# Antibody substitutions against the putative pterin-4-alpha-carbinolamine dehydratase of Rickettsia canadensis

Target sequence: MTVLSEKKCIPCEGGVPPLEKKEIDKLLAELQNEWQVNELGHLYKKYKFPNFVKALDFANKIAAIAEQEVHHPNLNISWGVCNVEIWTHKINGLTENDFILAAKIESKI

Starting antibody Fv, numbered sequentially along each chain: VH: QVQLVQSGAEVKKPGASVKVSCKAFGYTFTKFVIHWVRQAPGQGLEWVGWIVAKDGGTNYAQKFQGRVTMTRDTSISTAYMELSRLRSDDTAVYYCARDRFEVRGLDIWGQGTMVTVSS VL: DIQMTQSPSSVSASVGDRVTIACRASESVRSFLNWYQQRPGKAPQLLIYAATNLYSGVPSRFSGSGSGTDFTLTINSLQPEDFATYYCQQNYGGISTFGGGTKLEIK

Structure prediction before any mutation:
């Protein structure tokens, strides 16, 4: 378990602080598990499964975590694949909450 | 070759609305954020807001909340800013500008659109 | 909104001079501070991003420093093309604001 997975997402209020490049790099190293930042600057991982139903089951597990954290990813589901994209919409960027959500996903799968 | 091209100058009466367009060339429009910045004659730069080209998410300066609407059409790589209930102090040059995630700065600017509000 | 205070509002200087321009934020913006140059009748151009990074194609006589609330743009060995207005901008937390500008005039 990473220290991140034990944290709680903090609701946005009055200007959400974006992460600096060095903080993103540190949190990526801490998170591991093939998470990356895509060209849009969003936290991203592709999960693979034997079939569509297994990918959908995984998406439902993510939904439960996202509701508990009140922080929601974009999910793209296709045959044997669930793509997970996490970012903070209010700033169109990354905050610690994005990494907390990713870490909780990793800890509960 | 990378550029933002804006619609032409507008003259409006108080109470009217204006919609300025900003067309992107030479890059993938949906990978970036478009900001709108205005400048009254002889004055400094004033940030109006941004729109995420991919999903249409917006954020506006408090001063413009309720009067400004930013939209985009990804099929023609174009962003729009509409300002309603115009008043004389809305007279300004309106710029669109591209924000890049790695930079978080406005690296490409449109040529500006003069909006004149007069009775 | 985070207010940006820029000083001085204008500077008179000669070619070859060293010029400094200050920018102060009403609360910390960490390193999310940019500098722009605007020549008369033209759109602004990005000079410095993330407080200290020189944007591509910008001459090395420009430099930025600071973090948190206090920032400085420095122009070493002023050139004729540097006579323009300079703006700082914070791009922190989803709401952006500009400083009031500093007009750099030839003496």
């Amino acid at each position: 378990m990473t220290v991140l997975s034990e944290k709680k997402c903090i609701p946005c209020e009055g200007g959400v602080p974006p992460l600096e490049k060095k903080e993103i790099d540190k949190l990526l190293a801490e998170l591991q598990n093939e998470w990356q930042v895509n060209e849009l600057g969003h936290l991203y991982k592709k999960y693979k499964f034997p079939n569509f139903v297994k990918a959908l089951d995984f998406a439902n597990k993510i939904a439960a975590i996202a509701e508990q954290e009140v922080h929601h990813p974009n999910l793209n589901i296709s045959w044997g694949v669930c793509n997970v994209e996490i970012w903070t919409h209010k700033i169109n960027g990354l905050t610690e909450n994005d990494f907390i959500l990713a870490a909780k996903i990793e800890s509960k799968i | 070759q990378v550029q933002l091209v804006q619609s032409g100058a507008e003259v409006k009466k108080p109470g009217a609305s204006v919609k300025v367009s900003c067309k992107a060339f030479g890059y993938t429009f949906t990978k970036f954020v478009i900001h709108w910045v205005r400048q009254a004659p002889g004055q400094g730069l004033e940030w109006v807001g941004w729109i995420v080209a991919k999903d249409g998410g917006t954020n506006y300066a408090q001063k413009f909340q309720g009067r400004v609407t930013m939209t985009r059409d990804t099929s023609i790589s174009t962003a729009y800013m509409e300002l309603s209930r115009l008043r004389s102090d809305d007279t300004a040059v309106y710029y669109c500008a591209r924000d890049r995630f790695e930079v978080r700065g406005l690296d490409i600017w449109g040529q500006g659109t003069m909006v004149t509000v007069s009775s | 909104d985070i207010q940006m205070t820029q000083s001085p509002s204008s500077v008179s200087a000669s070619v070859g001079d060293r010029v400094t321009i200050a920018c102060r934020a009403s609360e910390s913006v960490r390193s999310f501070l940019n500098w722009y140059q605007q020549r008369p009748g033209k759109a602004p151009q990005l000079l410095i991003y993330a407080a200290t990074n020189l944007y591509s194609g910008v001459p090395s006589r420009f430099s930025g420093s600071g973090s948190g609330t206090d920032f400085t743009l420095t122009i070493n060995s002023l050139q004729p093309e540097d006579f323009a207005t300079y703006y700082c901008q914070q791009n922190y937390g989803g709401i952006s604001t500009f400083g009031g500008g500093t007009k750099l005039e030839i003496k």

Every structure here is computed, and each binding outcome is inferred from those models rather than measured.

## Light-chain Arg30→Lys, Phe32→Tyr and Gly93→Met

These three substitutions are predicted to destabilize the starting complex. In CDR-L1, Arg30 forms salt bridges with target Glu20 and Glu23, while Phe32 rests against target Pro18 and Glu20. Gly93, in CDR-L3, only grazes the surface. Although lysine keeps the charge and tyrosine the ring, the variant cannot be placed reliably, so contacts cannot identify the cause.

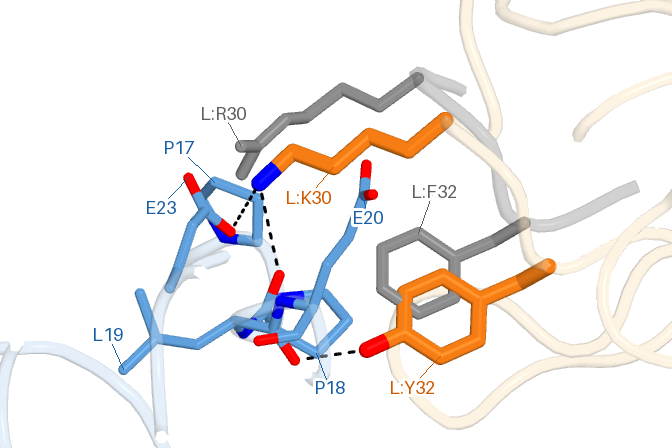
Light-chain Arg30→Lys and Phe32→Tyr near target Pro18, Glu20 and Glu23, with old side chains gray, new ones orange and target residues blue. Each close-up shows one of several predicted models, with close polar atoms joined by dashes; the text goes by what most predictions agree on, which may be fewer bonds.

## Heavy-chain Trp50→Tyr, Phe101→Ala and Arg104→Met

Predicted binding is far weaker than for the starting design. There, Trp50 in CDR-H2 lies against target Lys90 and Ile91, and CDR-H3 residues Phe101 and Arg104 meet target Gly41 and Pro18, respectively. The variant has no dependable pose. Shrinking two aromatic side chains may remove too much packing surface, though the lost charge could also matter.

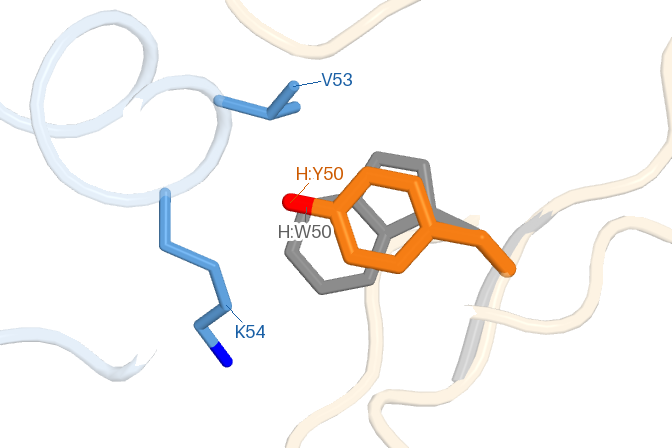
Heavy-chain Trp50→Tyr with target Val53 and Lys54, the old binder overlaid on the new pose.

## Heavy-chain Phe101→Trp

The predicted effect of this substitution is slightly positive, and the variant becomes the working design. Phenylalanine packs only against target Gly41. Tryptophan keeps that contact, reaches target Lys21, Val37 and Leu40, and hydrogen-bonds to the backbone of target Glu39. Nearby, heavy-chain Trp50 gains contact with target Asn92.

The indole offers a broader nonpolar face and an NH donor that phenylalanine lacks. Both plausibly suit a patch that mixes aliphatic side chains with accessible backbone.

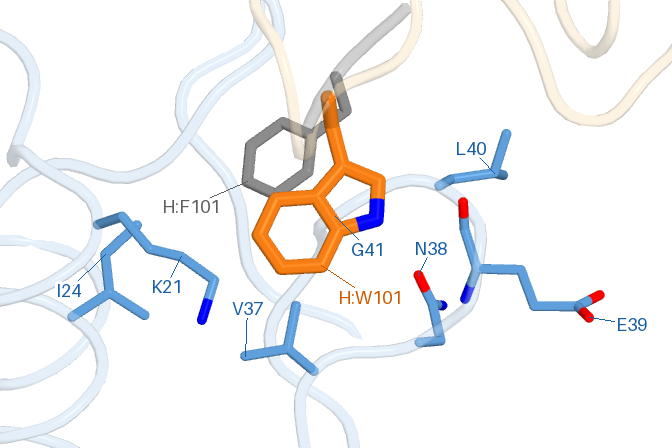
Heavy-chain Phe101→Trp among target Lys21, Val37, Glu39, Leu40 and Gly41.

## Heavy-chain Trp50→Thr with light-chain Arg30→His and Phe32→Val

This combination is predicted to destabilize the complex greatly, so the working design stands. Histidine is shorter than arginine and mostly neutral, making it a poor partner for target Glu20 and Glu23. Threonine and valine remove rings that cover target Ile91 and Pro18, respectively. Any of these losses could contribute, but the new pose is too uncertain to tell.

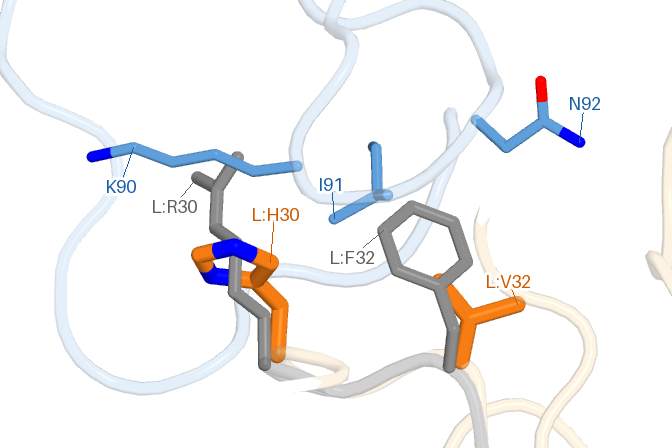
Light-chain Arg30→His and Phe32→Val with target Lys90, Ile91 and Asn92, the old binder overlaid on the new pose.

## Light-chain Gly93→Ile

Predicted binding is weaker with isoleucine, and glycine stays. Glycine brushes target Pro18 and Ile91, whereas isoleucine packs against target Pro17. However, light-chain Ser31 loses a hydrogen bond to target Glu20, and heavy-chain Lys54 loses contact with target Leu40. The branched side chain may shift the antibody enough to cost more than it adds.

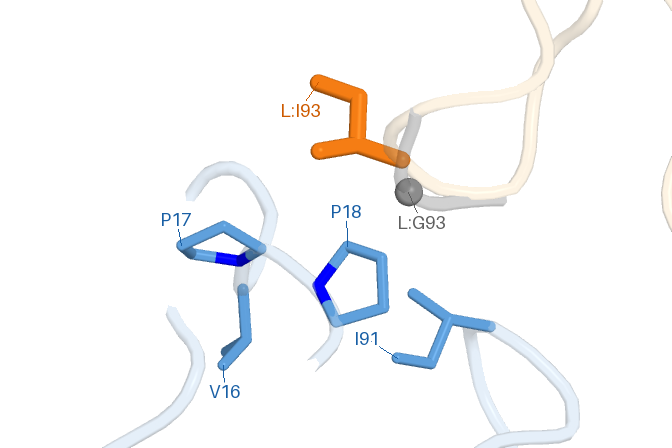
Light-chain Gly93→Ile beside target Val16, Pro17, Pro18 and Ile91.

## Heavy-chain Trp50→Arg with light-chain Arg30→Lys and Phe32→Val

The predicted effect is strongly negative, and the variant is dropped. A charged side chain replaces the indole beside nonpolar target Ile91, and valine offers target Pro18 less surface. Lysine may also span target Glu20 and Glu23 less well than arginine's broad guanidinium group. Without a trustworthy pose, these remain inferences.

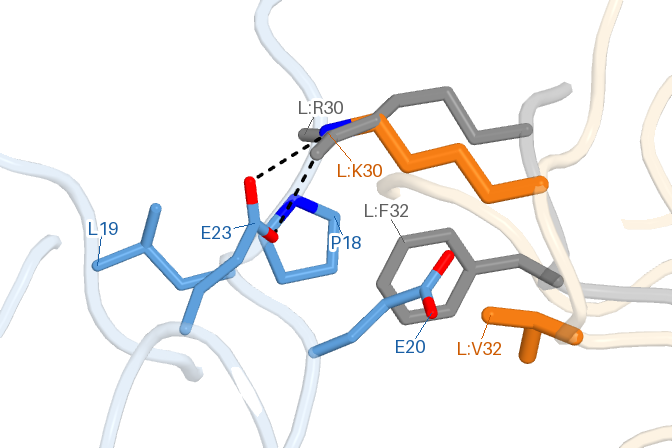
Light-chain Arg30→Lys and Phe32→Val with target Pro18, Leu19, Glu20 and Glu23.

## Light-chain Gly93→Phe

Phenylalanine leaves predicted binding about the same and is not kept. Its ring lies along target Gly15, Val16 and Pro17, providing packing that glycine cannot. Meanwhile, two salt bridges disappear: heavy-chain Lys31 to target Glu39, and light-chain Arg30 to target Glu20. The gains and losses appear to cancel.

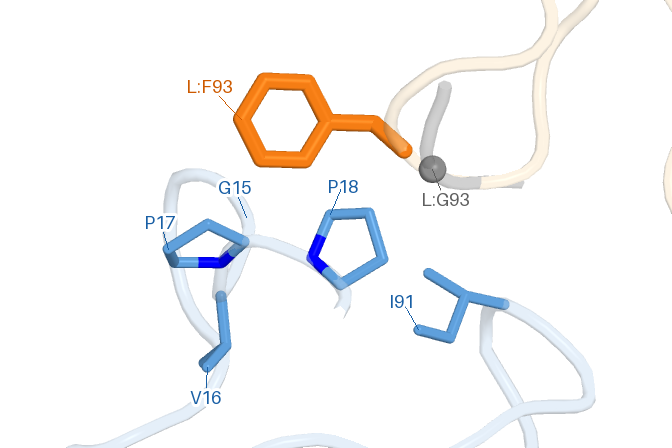
Light-chain Gly93→Phe beside target Gly15, Val16 and Pro17.

## Heavy-chain Trp101→Asn with light-chain Arg30→Tyr and Gly93→Met

Compared with the working design, predicted binding is much weaker. Asparagine is too small and polar to reproduce the indole's packing on target Val37 and Leu40, and tyrosine cannot form arginine's salt bridges. No reliable pose emerges, leaving the share of each substitution, methionine included, unresolved.

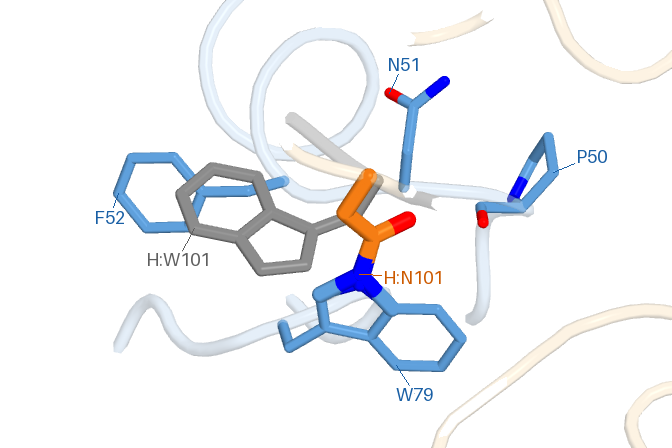
Heavy-chain Trp101→Asn with target Pro50, Asn51, Phe52 and Trp79, the old binder overlaid on the new pose.

## Heavy-chain Lys31→Ile, Trp50→Gln and Trp101→Leu

Together these are predicted to destabilize the complex severely, and none is retained. Isoleucine removes the CDR-H1 charge that pairs with target Glu39, leucine's side chain cannot hydrogen-bond to that residue's backbone, and glutamine gives up the ring against target Ile91. The antibody's placement becomes uncertain, perhaps because several anchors go at once.

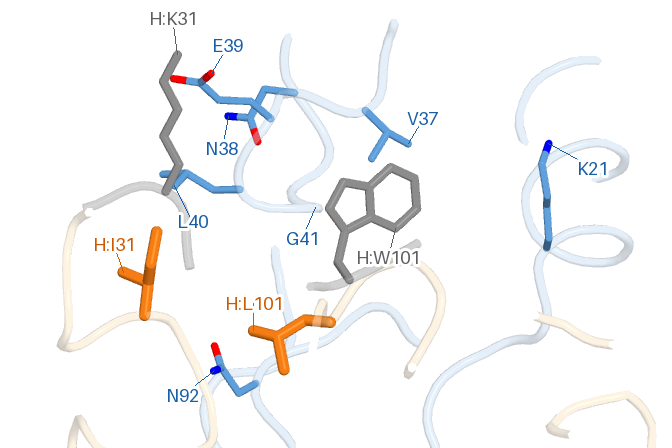
Heavy-chain Trp101→Leu and Lys31→Ile with target Val37, Glu39, Leu40 and Gly41.

## Light-chain Gly93→Tyr

The predicted effect of tyrosine is roughly neutral, so glycine remains. Like phenylalanine, it covers target Gly15 through Pro17, and light-chain Phe32 gains contact with target Leu19. In exchange, heavy-chain Lys31 loses its salt bridge to target Glu39, and heavy-chain Val52 leaves target Asn92. Again, an aromatic residue here seems to redistribute contacts without net benefit.

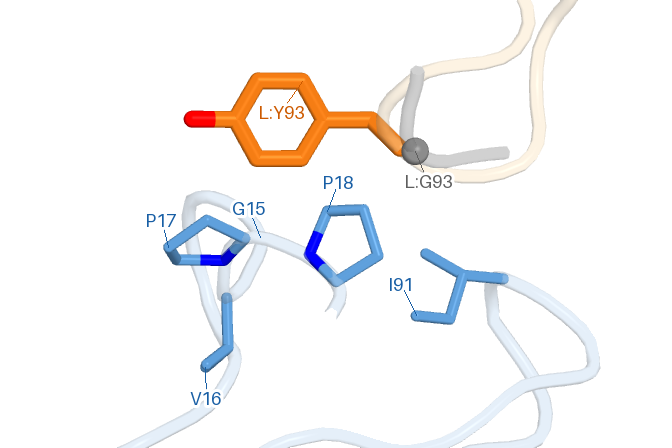
Light-chain Gly93→Tyr beside target Gly15, Val16 and Pro17.

## Heavy-chain Trp50→Asn with light-chain Gly93→Ile and Gly94→Tyr

Predicted binding hardly changes, and the working design is kept. Asn50 gives up tryptophan's packing on target Ile91 and Asn92, but the two light-chain positions, formerly in only glancing contact, now engage. Ile93 covers target Gly15 through Pro17. Tyr94 packs against target Gly15, Lys90 and Ile91 and hydrogen-bonds to the target backbone at Cys12 and Val16.

The heavy chain also gains hydrogen bonds to target His89, Lys90 and Asn92, while its Lys31 salt bridge and Lys54 packing disappear. Heavy-chain Trp50 is therefore replaceable in this setting, possibly because the new tyrosine covers part of the same patch.

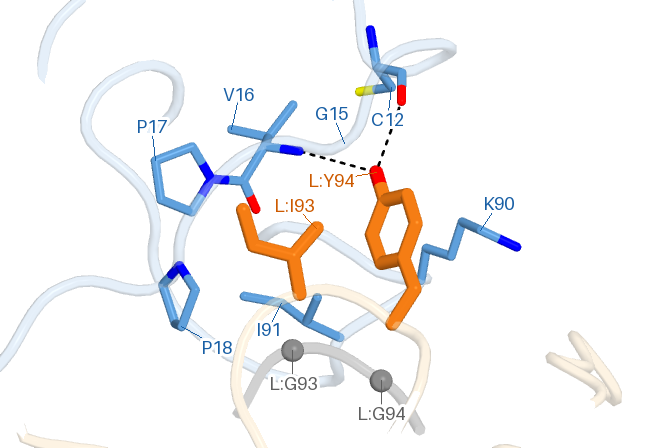
Light-chain Gly94→Tyr and Gly93→Ile among target Cys12, Gly15, Val16, Pro17, Lys90 and Ile91.

## Light-chain Asn91→Asp

This single substitution has a large negative predicted effect and is discarded. Asn91 in CDR-L3 makes no consistent target contact, and the variant cannot be placed with confidence, so contacts do not explain the result. One possibility is that the added charge disturbs the loop's shape.

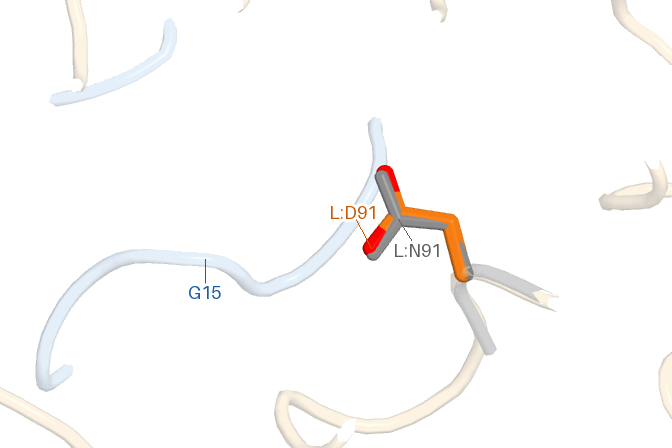
Light-chain Asn91→Asp with target Gly15, the old binder overlaid on the new pose.

## Heavy-chain Lys31→Ser and Lys54→Arg

The pair is predicted to stabilize the complex, and both substitutions join the working design. Ser31 still packs against target Glu39, trading lysine's salt bridge for a hydrogen bond. In CDR-H2, Arg54 preserves the contact with target Leu40 and adds a salt bridge to Glu85 on a target strand. Arginine's longer reach may make that pairing possible, although this variant does not separate the two contributions.

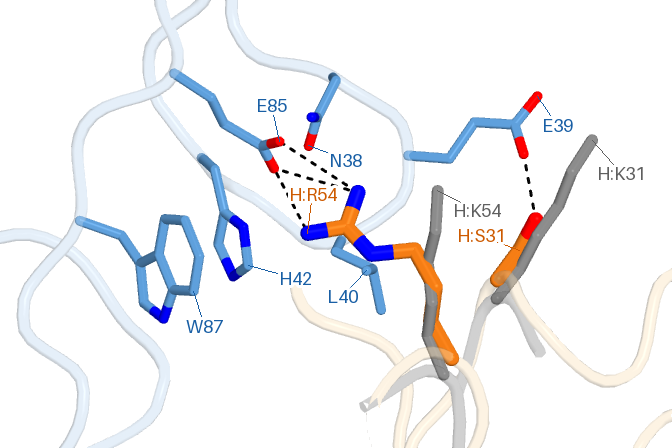
Heavy-chain Lys54→Arg and Lys31→Ser near target Glu39, Leu40 and Glu85.

## Heavy-chain Ser31→Lys with light-chain Gly93→Met

Predicted binding is essentially level with the working design, and neither substitution is carried forward. Lys31 touches target Glu39 without serine's hydrogen bond. Methionine extends beyond glycine to pack against target Gly15, Val16 and Pro18. Elsewhere, heavy-chain Trp101 adds packing on target Glu39, and heavy-chain Arg104 hydrogen-bonds to the target backbone at Ile91 and Asn92. The contacts do not explain why these additions bring no gain.

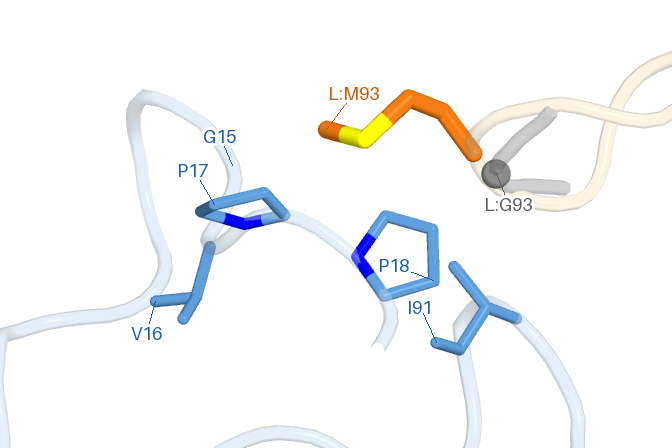
Light-chain Gly93→Met beside target Gly15, Val16 and Pro18.

## Heavy-chain Phe32→Lys with light-chain Thr52→Ser and Asn53→Asp

Predicted binding is slightly stronger, and all three substitutions enter the working design. Heavy-chain position 32 only skims target Leu40 with either side chain, and the two CDR-L2 positions make no persistent target contact before or after. Direct contacts therefore do not account for this small gain.

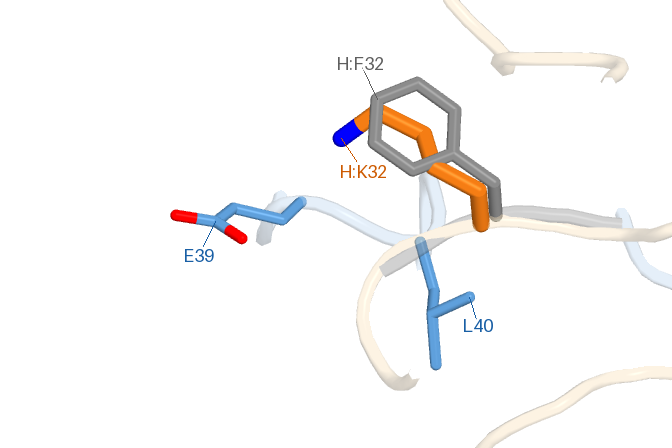
Heavy-chain Phe32→Lys near target Glu39 and Leu40.

## The final design and what the target favors

The best design overall carries heavy-chain Lys31→Ser, Phe32→Lys, Lys54→Arg and Phe101→Trp, with light-chain Thr52→Ser and Asn53→Asp. Its predicted binding is far stronger than at the start, though confidence in the modelled interface is moderate.

Final sequence: VH: QVQLVQSGAEVKKPGASVKVSCKAFGYTFTSKVIHWVRQAPGQGLEWVGWIVARDGGTNYAQKFQGRVTMTRDTSISTAYMELSRLRSDDTAVYYCARDRWEVRGLDIWGQGTMVTVSS VL: DIQMTQSPSSVSASVGDRVTIACRASESVRSFLNWYQQRPGKAPQLLIYAASDLYSGVPSRFSGSGSGTDFTLTINSLQPEDFATYYCQQNYGGISTFGGGTKLEIK

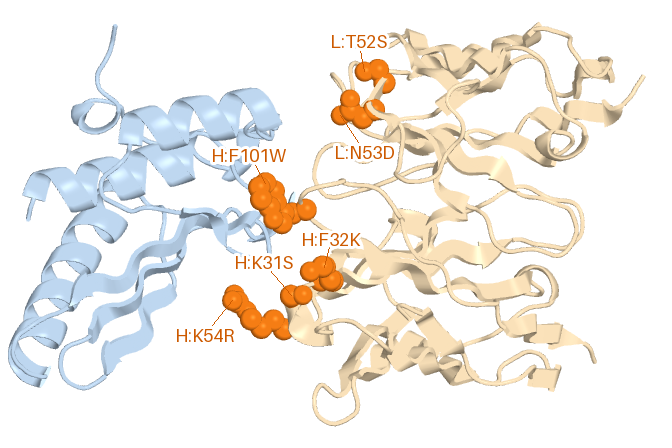
The final complex, with the target pale blue, the binder pale orange and side chains that differ from the start as orange spheres.

In the heavy chain, the predictions favor large aromatics: Trp101 against target Lys21, Val37, Leu40 and Gly41, and Trp50 against target Ile91 and Asn92. They also favor a long cation at 54 for target Glu85, together with a small hydrogen-bonding residue at 31 for target Glu39. Heavy-chain Val52 adds packing, and heavy-chain Asn59 hydrogen-bonds to the backbone of target Lys90.

In the light chain, they favor keeping cationic Arg30 opposite target Glu20 and Glu23, polar Ser31 beside target Glu20, and the rings of Phe32 and Tyr92 against target Pro18.

The predictions argue against aspartate at light-chain 91, isoleucine alone at light-chain 93, and replacing several aromatic or charged anchors together. Aromatic bulk at light-chain 93 is tolerated but brings no predicted gain, so each new contact has to be weighed against what is lost elsewhere.